The target was the Nop domain of the U4/U6 small nuclear ribonucleoprotein Prp31 from Xenopus laevis.

Target sequence: IAPNLSIIVGASTAAKIMGIAGGLTNLSKMPACNVMLLGAQRKTLTGFSSTSVLPHTGYIYHSEIVQSLPSDLHRKAARLVSAKCTLASRVDSFHENPEGKIGYDLKEEIERKFDKWQE

Starting nanobody, numbered sequentially along its chain: QVQLVESGGGLVQPGGSLRLSCVASGFNPSTETIQLMGWFRQAPGKEREGLSLILLPSGGYTSYSDSVKGRFTISRDNAKNTVYLQMNSLKPEDTAVYYCVADRLGDSGLHEYWGQGTQVTVSS

Computed backbone of the complex, before any changes:
Amino acid sequence: IAPNLSIIVGASTAAKIMGIAGGLTNLSKMPACNVMLLGAQRKTLTGFSSTSVLPHTGYIYHSEIVQSLPSDLHRKAARLVSAKCTLASRVDSFHENPEGKIGYDLKEEIERKFDKWQE
Amino acid sequence: QVQLVESGGGLVQPGGSLRLSCVASGFNPSTETIQLMGWFRQAPGKEREGLSLILLPSGGYTSYSDSVKGRFTISRDNAKNTVYLQMNSLKPEDTAVYYCVADRLGDSGLHEYWGQGTQVTVSS
Repeated sequence: IAPNLSIIVGASTAAKIMGIAGGLTNLSKMPACNVMLLGAQRKTLTGFSSTSVLPHTGYIYHSEIVQSLPSDLHRKAARLVSAKCTLASRVDSFHENPEGKIGYDLKEEIERKFDKWQE
Repeated sequence: QVQLVESGGGLVQPGGSLRLSCVASGFNPSTETIQLMGWFRQAPGKEREGLSLILLPSGGYTSYSDSVKGRFTISRDNAKNTVYLQMNSLKPEDTAVYYCVADRLGDSGLHEYWGQGTQVTVSS
């Protein structure tokens, strides 16, 4: 379905962001900043103390690839991962890379950046 | 400040060929990289259709929509900021405005830029 996207964020997160976007084609047309926010809870006028969801965090922020970093890097990581997910979804929307080779390349680029941030 | 400039459009007979080019400028290459360039088109009364892309950091991976596969070829200059769309075996249904798109990654994230478009008309 979306092999390159799934390689970056895992099948579960890929399915969630495609579902809320209304499908792969719609997801592929979204700016990366909007992709980053998919699944974010809206801030209420009164707020709630009964949920522990951080504001402005979506499915990508809570994915394993982002959560594997120290918490002070999570928002920076979500921005980068969302950028790469946007690129991956555009590749997947052409349906020409079913083995996901581009997804592995994009994931490796993410991981190199993560390593550089922690040096 | 980022600008995309398309050229090469025009009127052509069915079966003919055109070569579109797109030049990207206005970014800081020390802090910003173009991640993807591609071509879209929009015919009157239709939605924009993605035609082809080239993904630059991944060794120049290219992809094509079924509607143009085998007839159109995306390529890039060695300077890395120019892409071309060679369009062969043109048909009347290829008539549209053709847009160049680039995704630039900088400190503020990934941003998409569009050219103003170039008209391609295929008519007998």

All structures and outcomes below were computed from predictions of the binding interface rather than measured.

The first mutant, p.Tyr61Ala with p.Thr62Ala in the binder's CDR2, ranked about level with the starting design. Tyr61 had rested against target Val91 and Ile102, whereas alanine reached only Ile102, and binder position 62 hardly met the target either way. The pose shifted and binder Phe40 and Leu55 found new contacts, perhaps offsetting the lost ring. The starting sequence remained the working design.

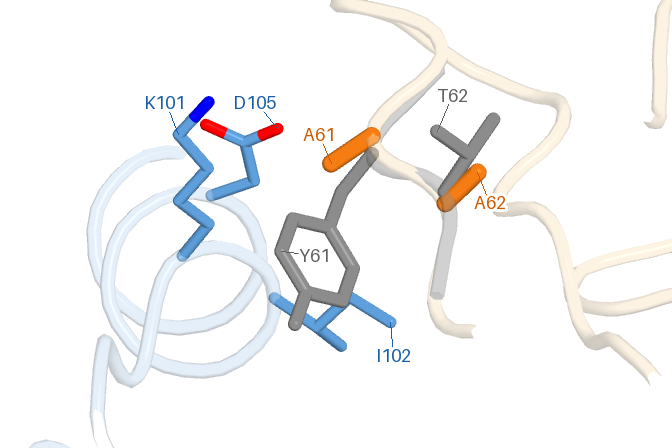
Mutations p.Tyr61Ala and p.Thr62Ala (old side chains gray, new orange) are shown near target Lys101, Ile102 and Asp105 (blue), with the old binder overlaid on the new pose. The close-ups each come from a single predicted structure, whose polar contacts are dashed; the description keeps to bonds found in a majority of the models.

Pairing p.Pro57Ser in CDR2 with p.Gly106Ser in CDR3 ranked slightly better. Pro57 had made no lasting contact, while the small, polar Ser57 grazed target Leu106 and Glu109. Binder position 106 stayed out of steady contact. Neither mutation could be credited alone, and both entered the working design.

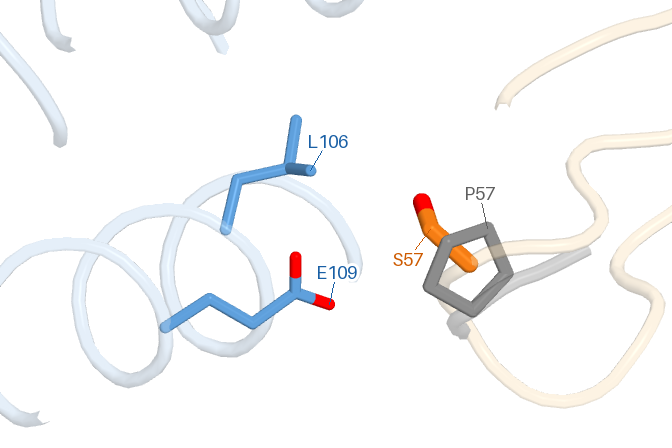
Mutation p.Pro57Ser appears beside target Leu106 and Glu109.

With p.Tyr61His and the CDR3 mutation p.His111Tyr, the binder ranked far worse. His61 kept target Ile102, lost Val91 and hydrogen-bonded to Asp105, while binder Tyr111 newly leaned on target Arg90. The pose moved, and binder Gln35 lost its contacts with target Lys84 and Leu87, a cost that may have outweighed the local gains.

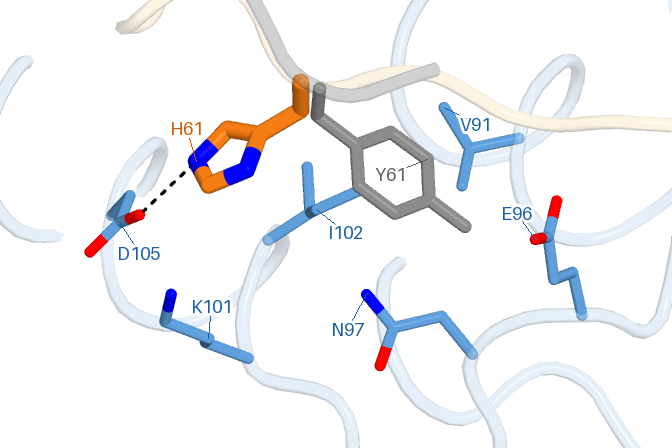
Mutation p.Tyr61His is shown with target Val91, Ile102 and Asp105.

On its own, p.Tyr61Asn ranked far worse. The short amide still touched target Ile102 but not Val91, and binder Ser63 traded its hydrogen bond to target Glu96 for one to Asn97. Losing Val91 seemed an incomplete explanation, since the alanine mutant had lost it too.

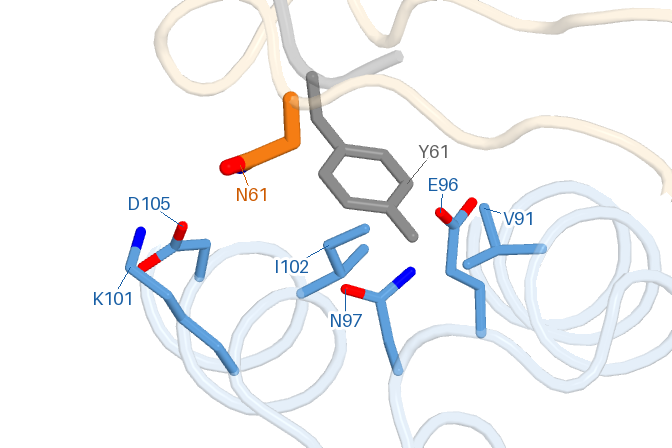
Mutation p.Tyr61Asn appears among target Val91, Glu96, Asn97 and Ile102.

The combination of p.Gln35Asp in CDR1 with p.Ser106Gly and p.Glu112Arg in CDR3 ranked better. Asp35 stayed against target Leu87 and turned a hydrogen bond with Lys84 into a salt bridge. The restored binder Gly106 made no steady contact. Binder Arg112 replaced a salt bridge to target Arg90 with a normally unfavorable meeting of positive charges, and binder Leu105 gained contact with target Ala83. The new salt bridge and packing may have helped, but no mutation was isolated. All three were carried forward.

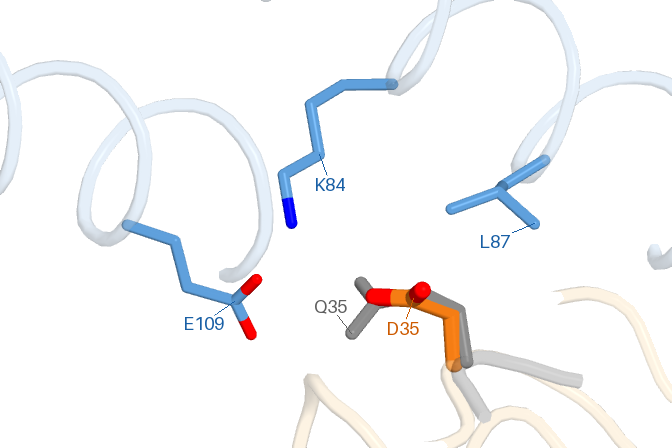
Mutation p.Gln35Asp is shown with target Lys84, Leu87 and Glu109.

The CDR2 mutation p.Leu55Gln ranked better and joined the working design. Leucine had lain against target Leu106, whereas glutamine contacted Ile102 and hydrogen-bonded to Asp105. Glutamine probably suited this mixed surface because its methylene groups could meet a nonpolar side chain while its amide donated to a carboxylate. Nearby, binder Leu53 gained target Val91, and binder Tyr61 exchanged Val91 for Lys101.

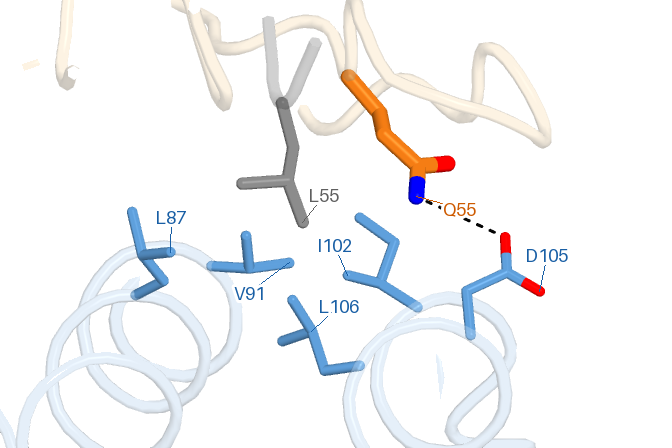
Mutation p.Leu55Gln appears with target Ile102, Asp105 and Leu106.

Tried alone in this background, p.Tyr61His ranked about the same and was not kept. Histidine lay against target Lys101 and Ile102 as tyrosine had, suggesting that the smaller ring could cover this patch adequately.

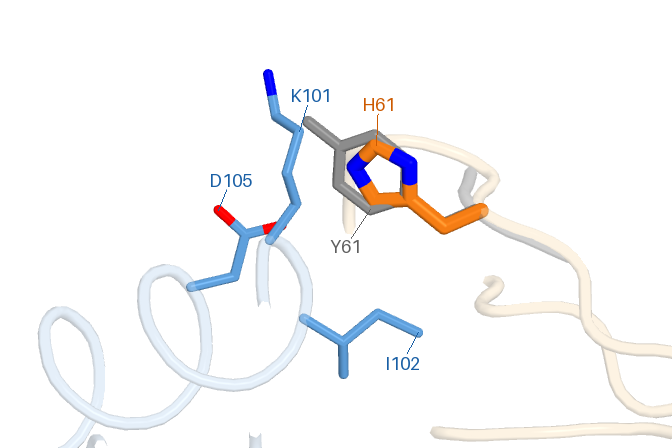
Mutation p.Tyr61His is shown beside target Lys101, Ile102 and Asp105.

In the same background, p.Tyr61Asn ranked worse. Asparagine retained target Lys101 and Ile102 and added a hydrogen bond to Asp105, but binder Gln55 lost its own bond to that aspartate. Binder Ser63 and Ser65 also left target Phe94. The new hydrogen bond thus appeared to be an exchange rather than a net gain.

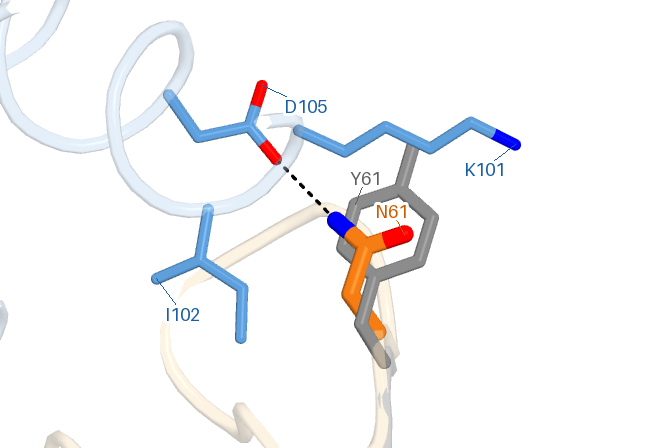
Mutation p.Tyr61Asn is shown beside target Lys101, Ile102 and Asp105.

Together, p.Pro29Phe, p.Gln55Leu and p.Tyr61Ser left the ranking essentially unchanged. Position 29 in CDR1 had no steady contact before or after. Binder Leu55 gave up the hydrogen bond but lay against target Ile102, Asp105 and Leu106, while binder Ser61 bonded to Asp105 through both backbone and side chain. In the shifted pose, serine may have taken over glutamine's polar role. The working design was retained.

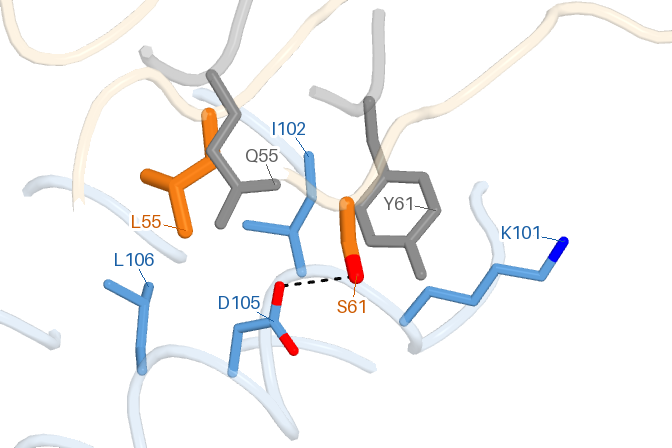
Mutations p.Tyr61Ser and p.Gln55Leu appear with target Lys101, Ile102, Asp105 and Leu106.

The p.Gln55Arg mutant ranked on a par with the working design. Arginine left target Ile102 and Asp105 for contact with Leu106 and a salt bridge to Glu109, but also approached the positive Lys84. These gains and costs plausibly canceled, and Gln55 stayed.

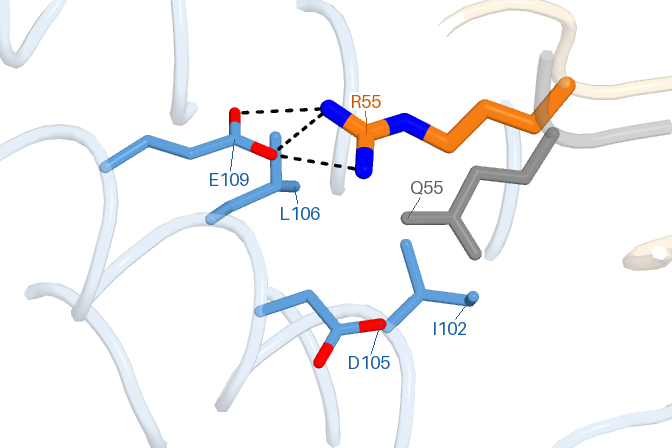
Mutation p.Gln55Arg is shown with target Ile102, Asp105, Leu106 and Glu109.

Introducing p.Ser57His and p.Gly59Tyr into CDR2 made the binder rank worse. His57 hydrogen-bonded to target Glu109, which serine had only brushed. However, Tyr59 merely pressed against target Asp105 where glycine had made a backbone hydrogen bond, and binder Gln55 lost target Ile102. Glycine's flexibility may have helped the loop fit, although the two mutations were not separated.

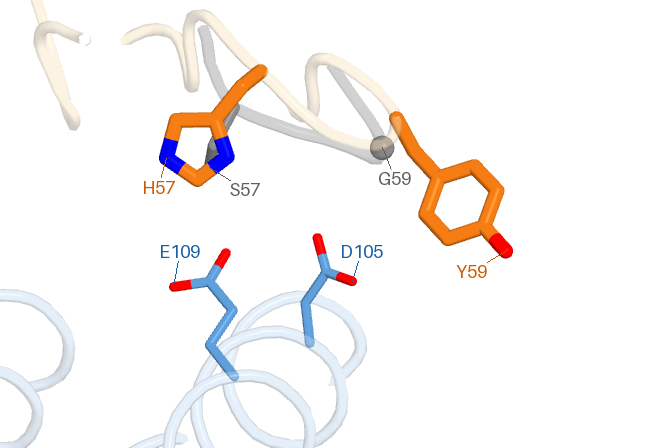
Mutations p.Gly59Tyr and p.Ser57His appear near target Asp105 and Glu109.

A mutant carrying p.Asp35Phe, p.Gln55Leu and p.Leu110Tyr ranked far worse. No reliable pose emerged, so only the old contacts offered clues. Binder Asp35 had touched target Leu87, binder Gln55 had bonded to target Asp105, and Leu110 in CDR3 had nestled among target Ala32, Ala83, Thr86 and Leu87. Two new aromatic rings might have crowded the area around Leu87.

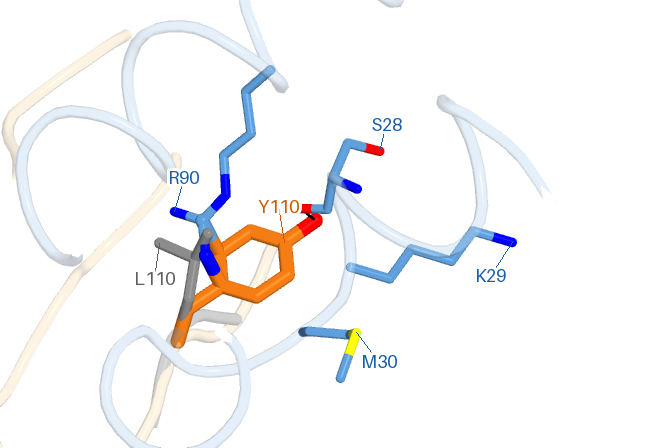
Mutation p.Leu110Tyr is shown with target Ser28, Lys29, Met30 and Arg90, with the old binder overlaid on the new pose.

The pair p.Leu36Phe and p.Leu110Met ranked far worse, and the binder could not be placed with confidence. Leu36 in CDR1 had covered target Leu87 and Val91, next to the patch occupied by binder Leu110. Both replacements were hydrophobic, which suggested that shape mattered at one or both positions.

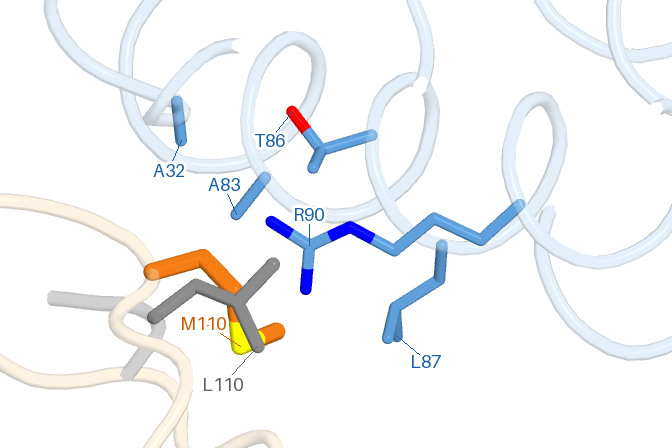
Mutation p.Leu110Met appears among target Ala32, Ala83, Thr86 and Leu87.

Combining p.Asp35Met with p.Thr62His made little difference to the ranking, and neither was adopted. Asp35, by now without its salt bridge to target Lys84, had sat against Leu87 and near the like-charged Glu109. Methionine kept the Leu87 contact, hinting that a charge here was dispensable. Binder position 62 lost only a glancing contact with target Glu96.

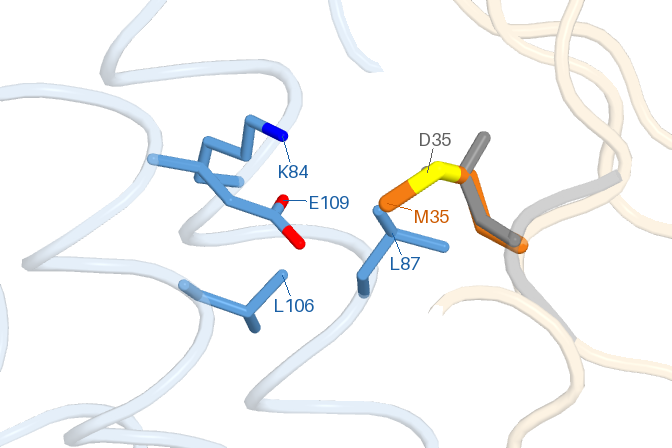
Mutation p.Asp35Met is shown with target Lys84, Leu87, Leu106 and Glu109.

The single CDR3 mutation p.Asp103His ranked far worse and left the pose uncertain. Aspartate had rested on target Leu87 and formed a salt bridge with Arg90. Bulkier and lacking a negative charge, histidine could not reproduce that pairing, which probably anchored the loop.

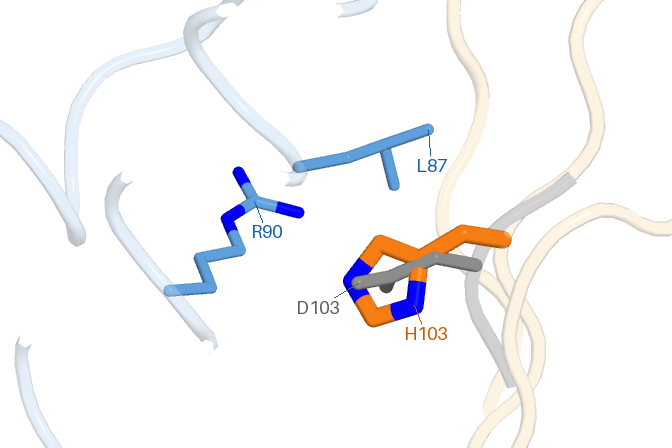
Mutation p.Asp103His appears beside target Leu87 and Arg90.

With p.Leu53His, p.Ser57Asn and p.Tyr61Arg in CDR2, the binder ranked far worse and yielded no trustworthy pose. Leu53 had lain across target Arg90, Val91 and Phe94, binder Ser57 had skimmed target Glu109, and binder Tyr61 had contacted target Lys101 and Ile102. A polar ring on a largely nonpolar patch, or arginine beside lysine, could have been disruptive, but the cause remained unresolved.

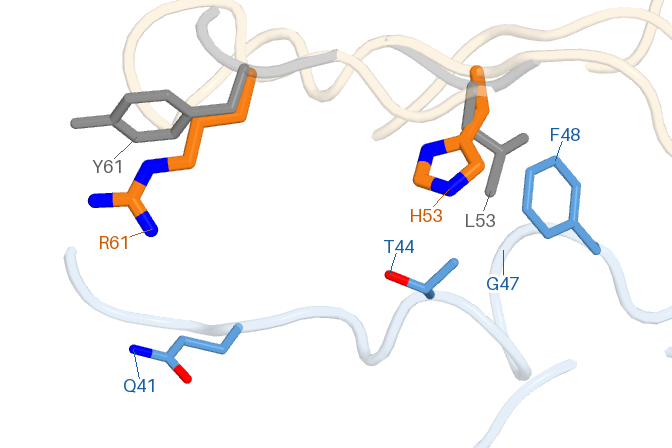
Mutations p.Leu53His and p.Tyr61Arg are shown with target Gln41, Thr44, Gly47 and Phe48, with the old binder overlaid on the new pose.

The best design overall carried p.Gln35Asp, p.Leu55Gln, p.Pro57Ser and p.Glu112Arg. It ranked far better than the starting nanobody, and its interface was predicted with confidence.

Final sequence: QVQLVESGGGLVQPGGSLRLSCVASGFNPSTETIDLMGWFRQAPGKEREGLSLIQLSSGGYTSYSDSVKGRFTISRDNAKNTVYLQMNSLKPEDTAVYYCVADRLGDSGLHRYWGQGTQVTVSS

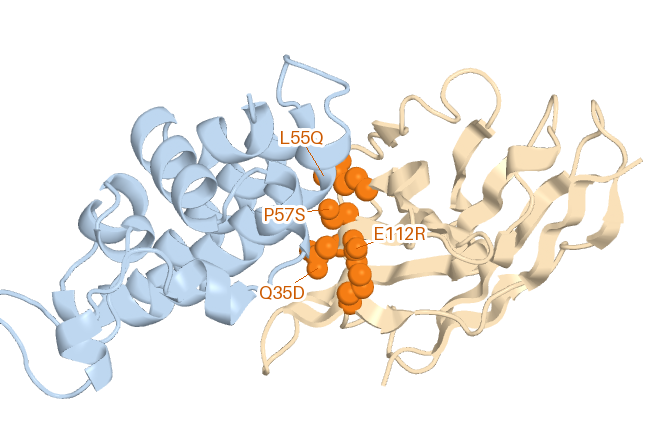
The final complex is shown with the target pale blue, the binder pale orange and side chains that differ from the start as orange spheres.

The predictions favored a binder that covered the target's nonpolar helical surface and paired with the charges around it. Leucines at binder positions 36, 53 and 110 covered the patch formed by target Ala83, Leu87, Val91 and Phe94, while a short acidic side chain at binder position 103 met target Arg90. In CDR2, glutamine was preferred to leucine at position 55 when compared alone, and it joined Ser58 and the Gly59 backbone in hydrogen-bonding to target Asp105. Tyrosine or histidine at binder position 61 suited target Lys101 and Ile102 in the final background, and framework Tyr64 and Lys69 engaged target Glu96. Binder position 35 appeared more permissive, with aspartate or methionine maintaining contact with target Leu87.

The predictions argued most directly against histidine at binder position 103 and asparagine at 61. With less certainty, because the mutations came in groups, they also disfavored replacing the three leucines with bulkier, differently shaped or polar residues, or putting a large side chain in place of Gly59.